An arginine on one strand of the target, a cyclic nucleotide-binding domain-containing protein from Nitrospinaceae, marks this site: the starting nanobody lays its CDR3 loop alongside it, backbone to backbone. Every structure and binding effect described here comes from computation rather than experiment.

Target sequence: MDNHFITFNKDEIIFLEGQSSDCAYIIESGKVGIYREDSLGNRFLVRELGNKELFGEMSLIDKYPRSATAIALKNTRCMIVERSRFDYMTKFHPHFTVSLIKSLTERLRATIARLNKAEPSRKGGLAIKTTVSDYYDIKGG

Starting nanobody: QVQLQESGGGLVQPGGSLRLSCAASGSIDGILGRGWYRQPPGKQREWVATIFANGKTQYADSVKGRFAISRDNAKNTVYLQMNDLKPEDTAVYYCNAFTRLWNSWGQGTQVTVSS

Modelled complex:
């Protein structure tokens, strides 16, 4: 199965909050900002993501529309993780699924800690840098 | 900053067509794209189509091939041509305009597809 790659120029939108999609992305090179919108329409940078990090996976897990906007912060090359590939990995590579759960748990704990302490200075949030990219890109790209 | 006004909604029979317009006034500097969302009765708002500053377009799968987004930069207006309308296209349609830092919305226009 061939890996599909896509490139984004700086400031290019990768996906918009509310869009439906059946894919996620792994950063091969570059940087991505994850933004959420407040009730007044202002966007806040939640996380910055770098090489080997996965994003956009929540739509594959819960089938809901994109919960955030992803924007390339510099020239960025991503591997596309299509739903069929994601489903294959969860079916045949249970360690992949455990790694994903661990990463989401770490994100949840960081969010809870932030809410309890009201920490305004935590820029970019907690990035998911997990073994998930290792399972997906074992043979190199 | 940017003010958006939708128009062109109405009642249409299945298989019919409508064209929605979204006129923008105010500052458009730094806009990365403009688009359309819709909120069907009793459901959450869902994405329909986007036209980016570089001219690229994207569509939700449910409308691909039937809807076309376009823009007229001289009139600062974005359009949504909706063809082969179906009852499930019934919704309030909202246009938006966005930059990296903000997302502005229009007030919405009702589209009803019913026999």
């Amino acid at each position: 199965m061939d890996n599909h790659f896509i490139t984004f120029n700086k400031d290019e939108i990768i996906f918009l909050e509310g869009q439906s999609s059946d894919c996620a992305y792994i950063i091969e090179s570059g940087k991505v900002g994850i933004y959420r919108e407040d009730s007044l329409g202002n966007r806040f940078l939640v996380r910055e993501l770098g090489n080997k990090e996965l994003f956009g996976e929540m739509s594959l897990i819960d089938k809901y529309p994109r919960s955030a906007t992803a924007i390339a912060l510099k020239n960025t090359r991503c591997m596309i993780v299509e739903r069929s590939r994601f489903d294959y990995m969860t079916k045949f590579h249970p360690h992949f699924t455990v790694s994903l759960i661990k990463s989401l748990t770490e994100r949840l704990r960081a969010t809870i800690a932030r809410l309890n302490k009201a920490e305004p200075s935590r820029k970019g949030g907690l990035a998911i840098k997990t073994t998930v990219s290792d399972y997906y890109d074992i043979k190199g790209g | 900053q940017v003010q958006l006004q939708e128009s062109g909604g109405g009642l249409v029979q299945p298989g019919g067509s409508l064209r929605l317009s979204c006129a923008a006034s105010g500052s458009i500097d730094g806009i990365l794209g403009r688009g359309w969302y819709r909120q069907p009765p009793g459901k959450q708002r869902e994405w329909v189509a986007t036209i980016f500053a570089n001219g690229k377009t994207q569509y939700a799968d449910s409308v691909k091939g039937r809807f076309a987004i376009s823009r007229d930069n001289a009139k600062n207006t974005v359009y949504l041509q909706m063809n082969d309308l179906k009852p499930e296209d019934t919704a309030v349609y909202y246009c938006n305009a966005f930059t990296r830092l903000w997302n502005s919305w229009g007030q919405g226009t009702q589209v009803t597809v019913s026999s």

Numbering runs sequentially along each chain, without an antibody scheme. The arginine is the target's Arg43. Around it, CDR3 also reaches target Asp11, Tyr35, Glu37, Gly41 and Ile71, while CDR2 and the framework meet the target loop from Glu12 to Gln19. Each trial modifies the baseline, the best design so far, and its mutations are carried forward only if they improve on it.

Trial 1 makes T99P in CDR3, and the predicted effect is strongly negative. The backbone of binder Thr99 hydrogen-bonds to target Arg43, whereas the proline variant cannot be placed reliably. Proline lacks an amide hydrogen and restricts the backbone, so it probably disturbs the shape of the loop.

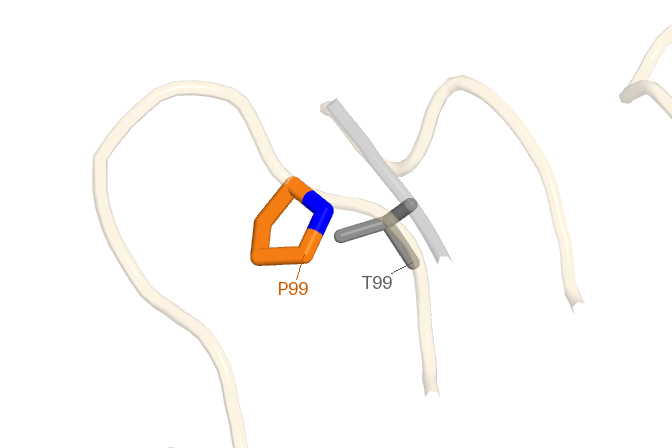
T99P has no target residue near enough to draw; close-ups show old side chains in gray, new ones in orange and target residues in blue. Throughout, dashed lines are the polar contacts of just the one model drawn; the text counts only contacts that most of the models share.

Trial 2 pairs L101T with W102R, and predicted stability is about unchanged. Binder residue 101 keeps its backbone bond to target Arg43. Where Trp102 only grazes the target, Arg102 hydrogen-bonds to target Asn42 and the Leu40 backbone, but binder Arg100 loses contact with target Ile71. Gains and losses may cancel.

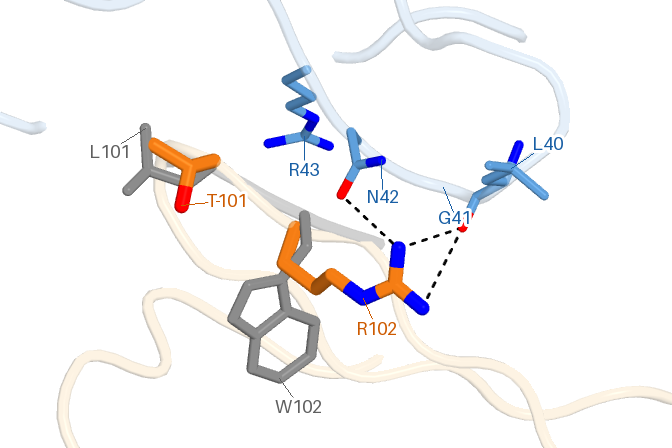
L101T and W102R beside target Leu40, Gly41, Asn42 and Arg43.

In trial 3, T50V in CDR2 has an essentially neutral predicted effect. Valine resembles threonine in shape, with a methyl replacing the hydroxyl, and both rest against target Leu16. In this baseline the hydroxyl appears dispensable.

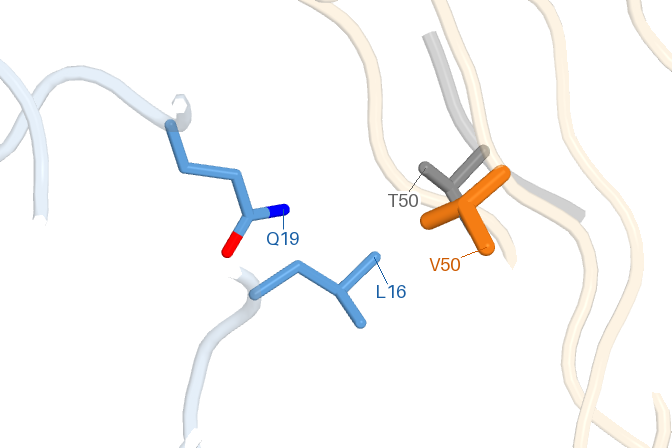
T50V with target Leu16 and Gln19.

Trial 4, L101Y, is predicted to leave the complex about as stable as before. Tyrosine makes the same main-chain hydrogen bond to target Arg43 as leucine. That bond uses no side-chain atoms, which may be why a ring adds nothing.

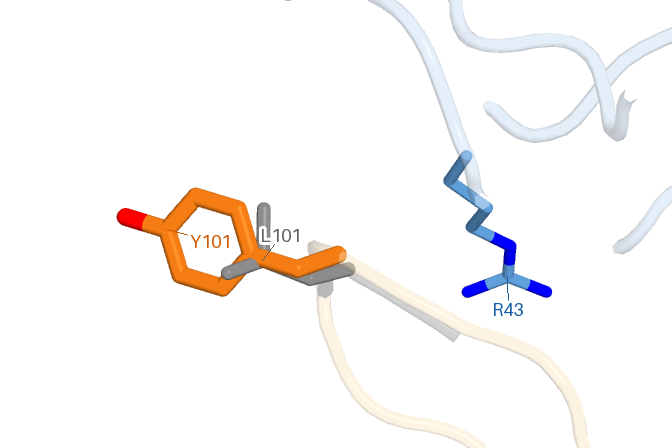
L101Y next to target Arg43.

Trial 5 introduces K56R in CDR2, which is predicted to destabilize the complex. Binder Lys56 forms a salt bridge with target Glu12, while the variant has no dependable binding arrangement. Arginine keeps the charge, so its larger, flatter tip may be the difficulty, though there are no contacts to confirm this.

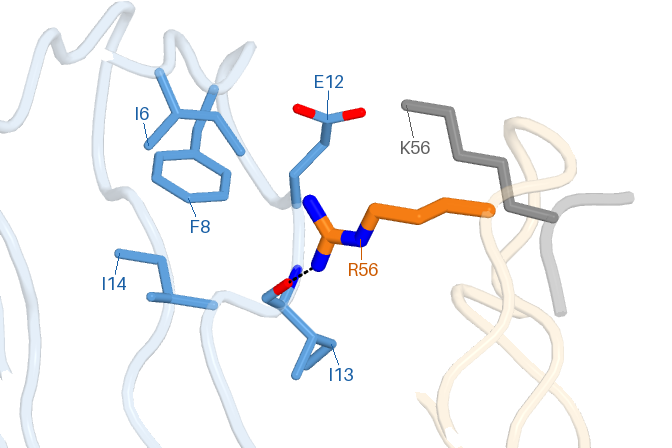
K56R near target Glu12, Ile13 and Ile14.

With L101I in trial 6, the prediction hardly moves. The backbone bond to target Arg43 persists even with a side chain that branches closer to the main chain, again suggesting a tolerant position.

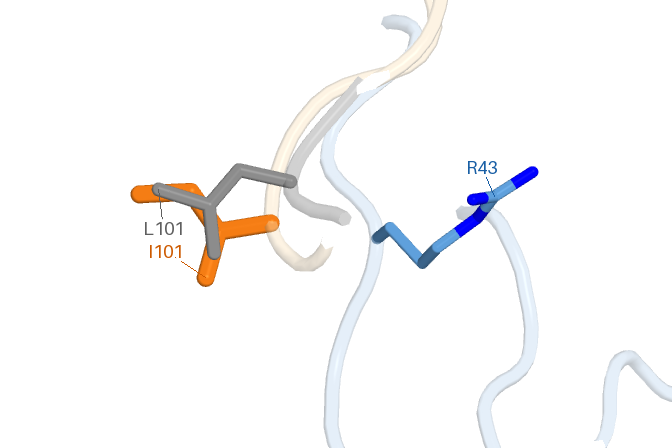
L101I next to target Arg43.

Trial 7 makes R100E, and the predicted effect is strongly negative. Binder Arg100 forms a salt bridge with target Asp11 and lies against target Tyr35 and Ile71. The glutamate variant finds no convincing placement, plausibly because a shorter, negative side chain would be repelled by Asp11 and cover less of the neighboring surface.

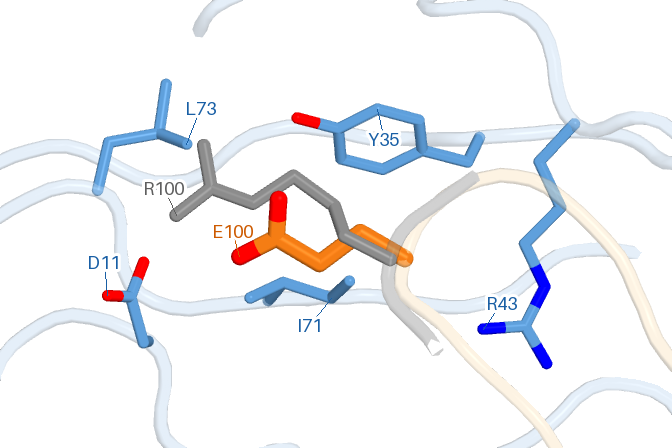
R100E, laid onto the earlier design's pose, with target Asp11, Tyr35, Arg43 and Ile71.

Trial 8 combines R100Y and W102I, which together are predicted to destabilize the complex severely. How this variant sits is uncertain. Tyrosine cannot replace the salt bridge to target Asp11, and binder Trp102 has little contact to lose, so R100Y is the likelier cause, although the trial does not separate them.

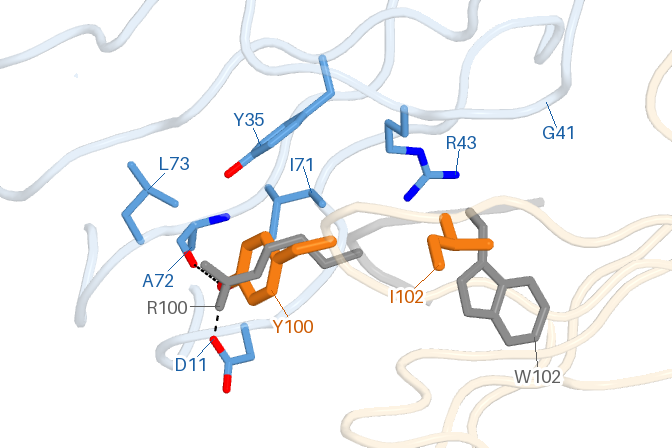
R100Y and W102I among target Asp11, Tyr35, Gly41, Arg43 and Ile71.

Trial 9, still built on the starting nanobody, combines F98N and L101T, and the predicted effect is strongly positive. Binder Phe98 lies against target Ile13, Leu16 and Arg43. Asn98 gives up Ile13, keeps the others and adds a hydrogen bond to Arg43, while Thr101 preserves the backbone pairing. A small amide may suit the charged arginine better than a phenyl ring does, but neither mutation is tested alone.

Contacts also shift elsewhere. Binder Leu32 now touches target Asp11, and binder Thr50 trades its contact with target Leu16 for a hydrogen bond to Gln19. Target Glu12 gains a hydrogen bond from binder Asn54 and loses its salt bridge to Lys56. Both mutations enter the baseline.

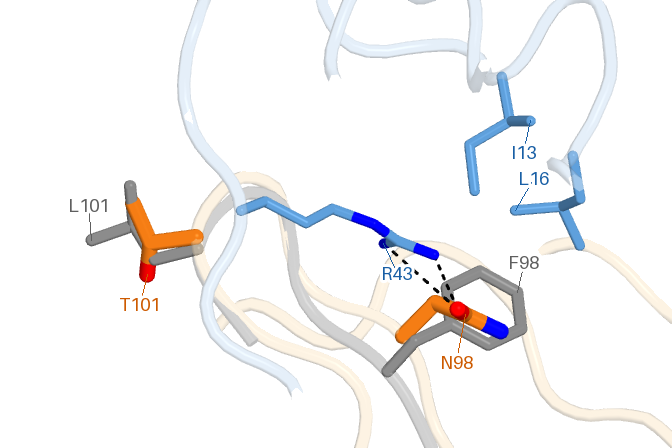
F98N and L101T with target Ile13, Leu16 and Arg43.

In trial 10, G33N in CDR1 is predicted to destabilize the complex greatly. Binder Gly33 only brushes target Ile13, and with asparagine there the nanobody has no well-defined placement. There may be no room for a side chain, or the loop may need glycine's backbone freedom.

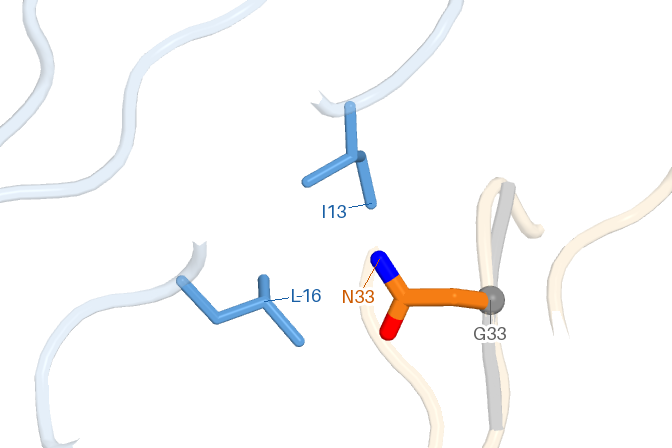
G33N, laid onto the earlier design's pose, near target Ile13 and Leu16.

Trial 11 joins T50L to R100K, with a negative predicted effect. Binder Leu50 leans on target Leu16 but cannot make threonine's hydrogen bond to Gln19. Binder Lys100 retains the salt bridge to target Asp11 and the contacts with Tyr35 and Ile71. The cost could come from the missing hydroxyl, from lysine imitating arginine imperfectly, or from both.

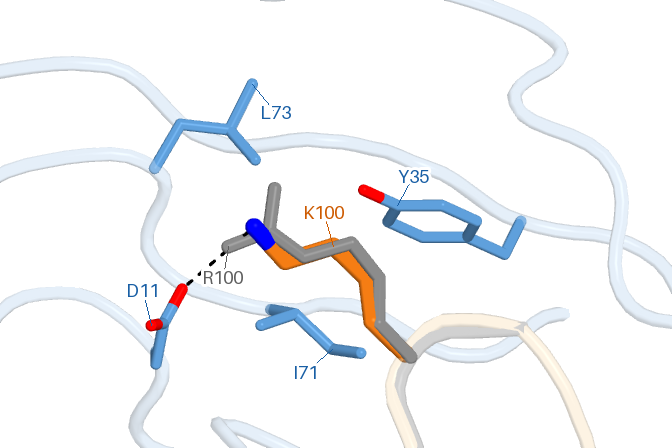
R100K with target Asp11, Tyr35 and Ile71.

For R100A with N103S, trial 12, the predicted effect is negative. Alanine loses the salt bridge to target Asp11 and scarcely reaches Tyr35 or Ile71. Binder Ser103 keeps asparagine's hydrogen bond to target Glu37 and its backbone pairing with Gly41, though not its packing against Glu37. The backbone of binder Trp102 gains a bond to target Arg43. Truncating Arg100 looks like the larger loss.

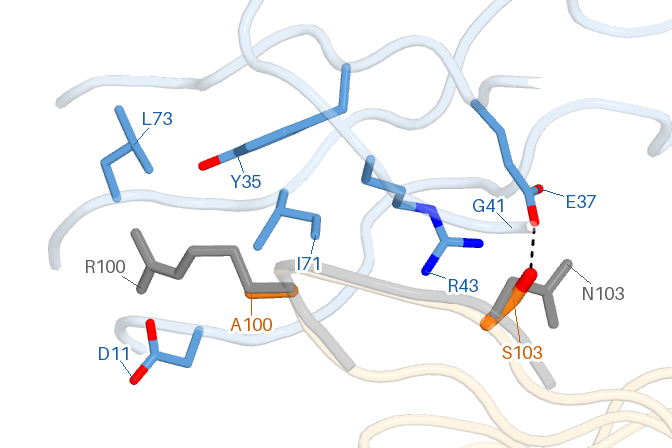
R100A and N103S with target Asp11, Tyr35, Glu37, Gly41 and Ile71.

Trial 13 makes I28V and R100I, a pair predicted to destabilize the complex. Binder residue 28 has no lasting target contact in either form. Ile100 still covers target Tyr35 and Ile71 but offers Asp11 no charge, which suggests that hydrophobic contact alone is insufficient here.

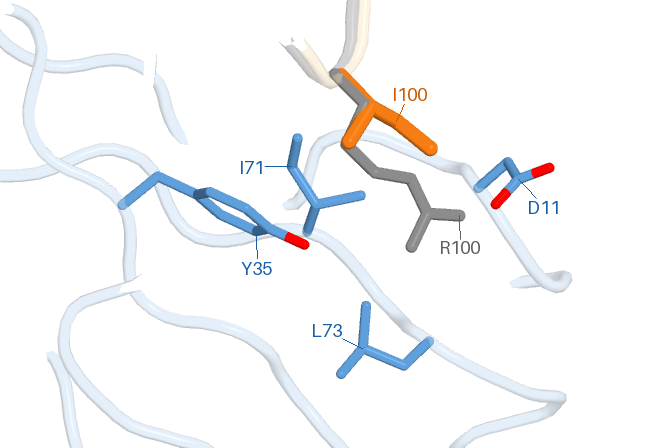
R100I with target Asp11, Tyr35 and Ile71.

In trial 14, R100H and T101Q have a negative predicted effect. Binder His100 hydrogen-bonds to target Asp11 and Tyr35 and touches Ile71, and Gln101 keeps the backbone bond to target Arg43. Meanwhile binder Thr50 slips from target Gln19 back to Leu16, which binder Asn98 no longer touches. Histidine is mostly uncharged, so its hydrogen bonds may be a poor substitute for the salt bridge.

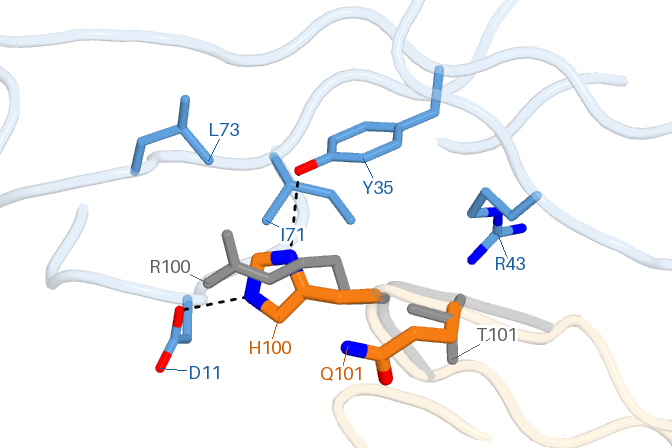
R100H and T101Q with target Asp11, Tyr35, Arg43 and Ile71.

Trial 15 combines W102R and N103S, which are predicted to stabilize the complex. In the baseline, binder Trp102 rests against target Asn42. Arg102 instead hydrogen-bonds to Asn42 and the target's Leu40 backbone, and its own backbone bonds to target Arg43. Binder Ser103 keeps the bonds to target Glu37 and Gly41 with less bulk. A flexible hydrogen-bond donor plausibly suits this polar edge. Each mutation has appeared earlier with another partner and no gain, so the benefit cannot be assigned to either alone. Both join the baseline.

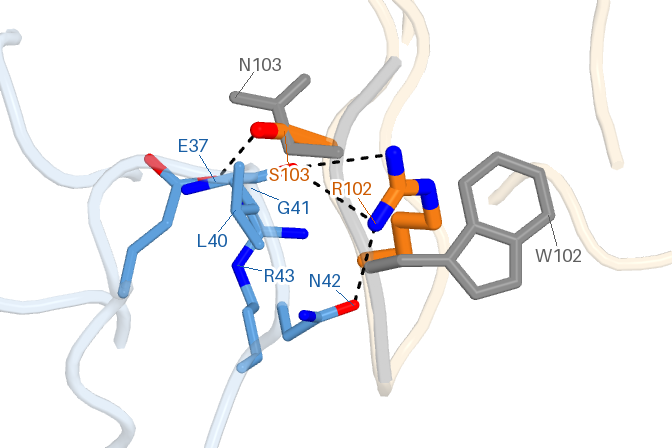
W102R and N103S along target Glu37, Leu40, Gly41, Asn42 and Arg43.

Trial 16, R102H with S103R, makes little predicted difference. Binder His102 keeps the bonds to target Leu40 and Arg43 but exchanges the Asn42 hydrogen bond for packing against Gly41 and Asn42. Binder Arg103 still pairs with target Gly41, forms a salt bridge with Glu37 and bonds to the Glu17 backbone. It also brings positive charge near target Arg43, and binder Leu32 loses contact with target Ile71, which may offset the gains. The baseline stands.

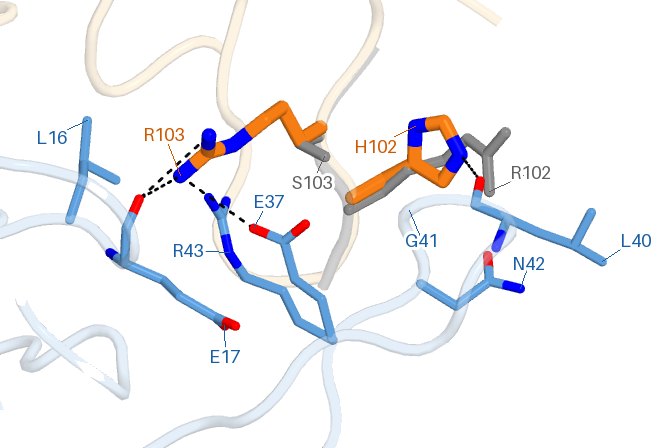
R102H and S103R with target Glu17, Glu37, Leu40, Asn42 and Arg43.

Trial 17 makes F52Y in CDR2, and the predicted effect is positive. The ring stays against target Ile13, and tyrosine adds a hydrogen bond to target Gln19, which loses its bond to binder Gln58. The hydroxyl appears to give Gln19 a better partner without sacrificing hydrophobic contact. The mutation is kept.

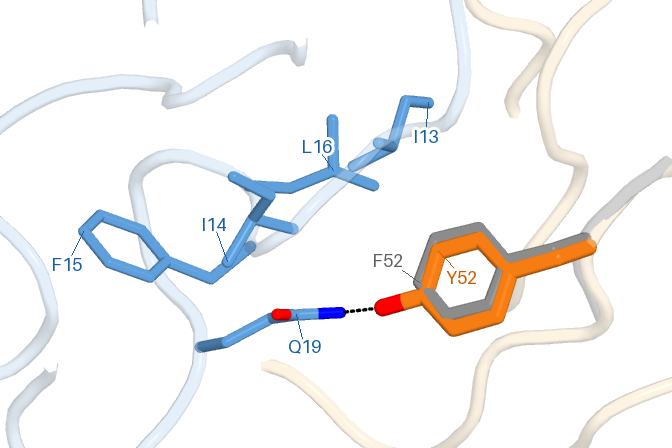
F52Y with target Ile13, Leu16 and Gln19.

The best design carries F52Y, F98N, L101T, W102R and N103S. It is predicted to form a far more stable complex than the starting nanobody, and its interface is modelled with confidence.

Final nanobody: QVQLQESGGGLVQPGGSLRLSCAASGSIDGILGRGWYRQPPGKQREWVATIYANGKTQYADSVKGRFAISRDNAKNTVYLQMNDLKPEDTAVYYCNANTRTRSSWGQGTQVTVSS

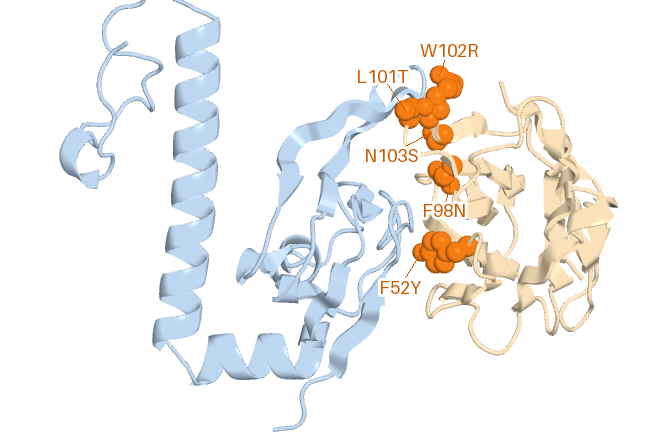
The final complex, with the target pale blue, the binder pale orange and side chains that differ from the start as orange spheres.

Against this target, the predictions favor a CDR3 whose backbone, from residue 99 to 103, hydrogen-bonds along target Gly41 and Arg43. They favor arginine at binder position 100, long enough to lie on target Tyr35 and Ile71 and charged to pair with Asp11. Every variant replacing it fares worse, although only glutamate is tried alone. Binder position 101 tolerates varied side chains. Asn98 beside target Arg43 is favored together with Thr101, as is the long donor Arg102 together with the small, polar Ser103. In CDR2, tyrosine at 52 serves both target Ile13 and Gln19, and binder Thr50 adds a small polar partner for Gln19.

The predictions argue against proline at binder position 99, asparagine in place of Gly33, arginine at 56 and an acidic or uncharged residue at 100. They also suggest that extra contacts may bring no benefit when they place positive charge beside the target's Arg43.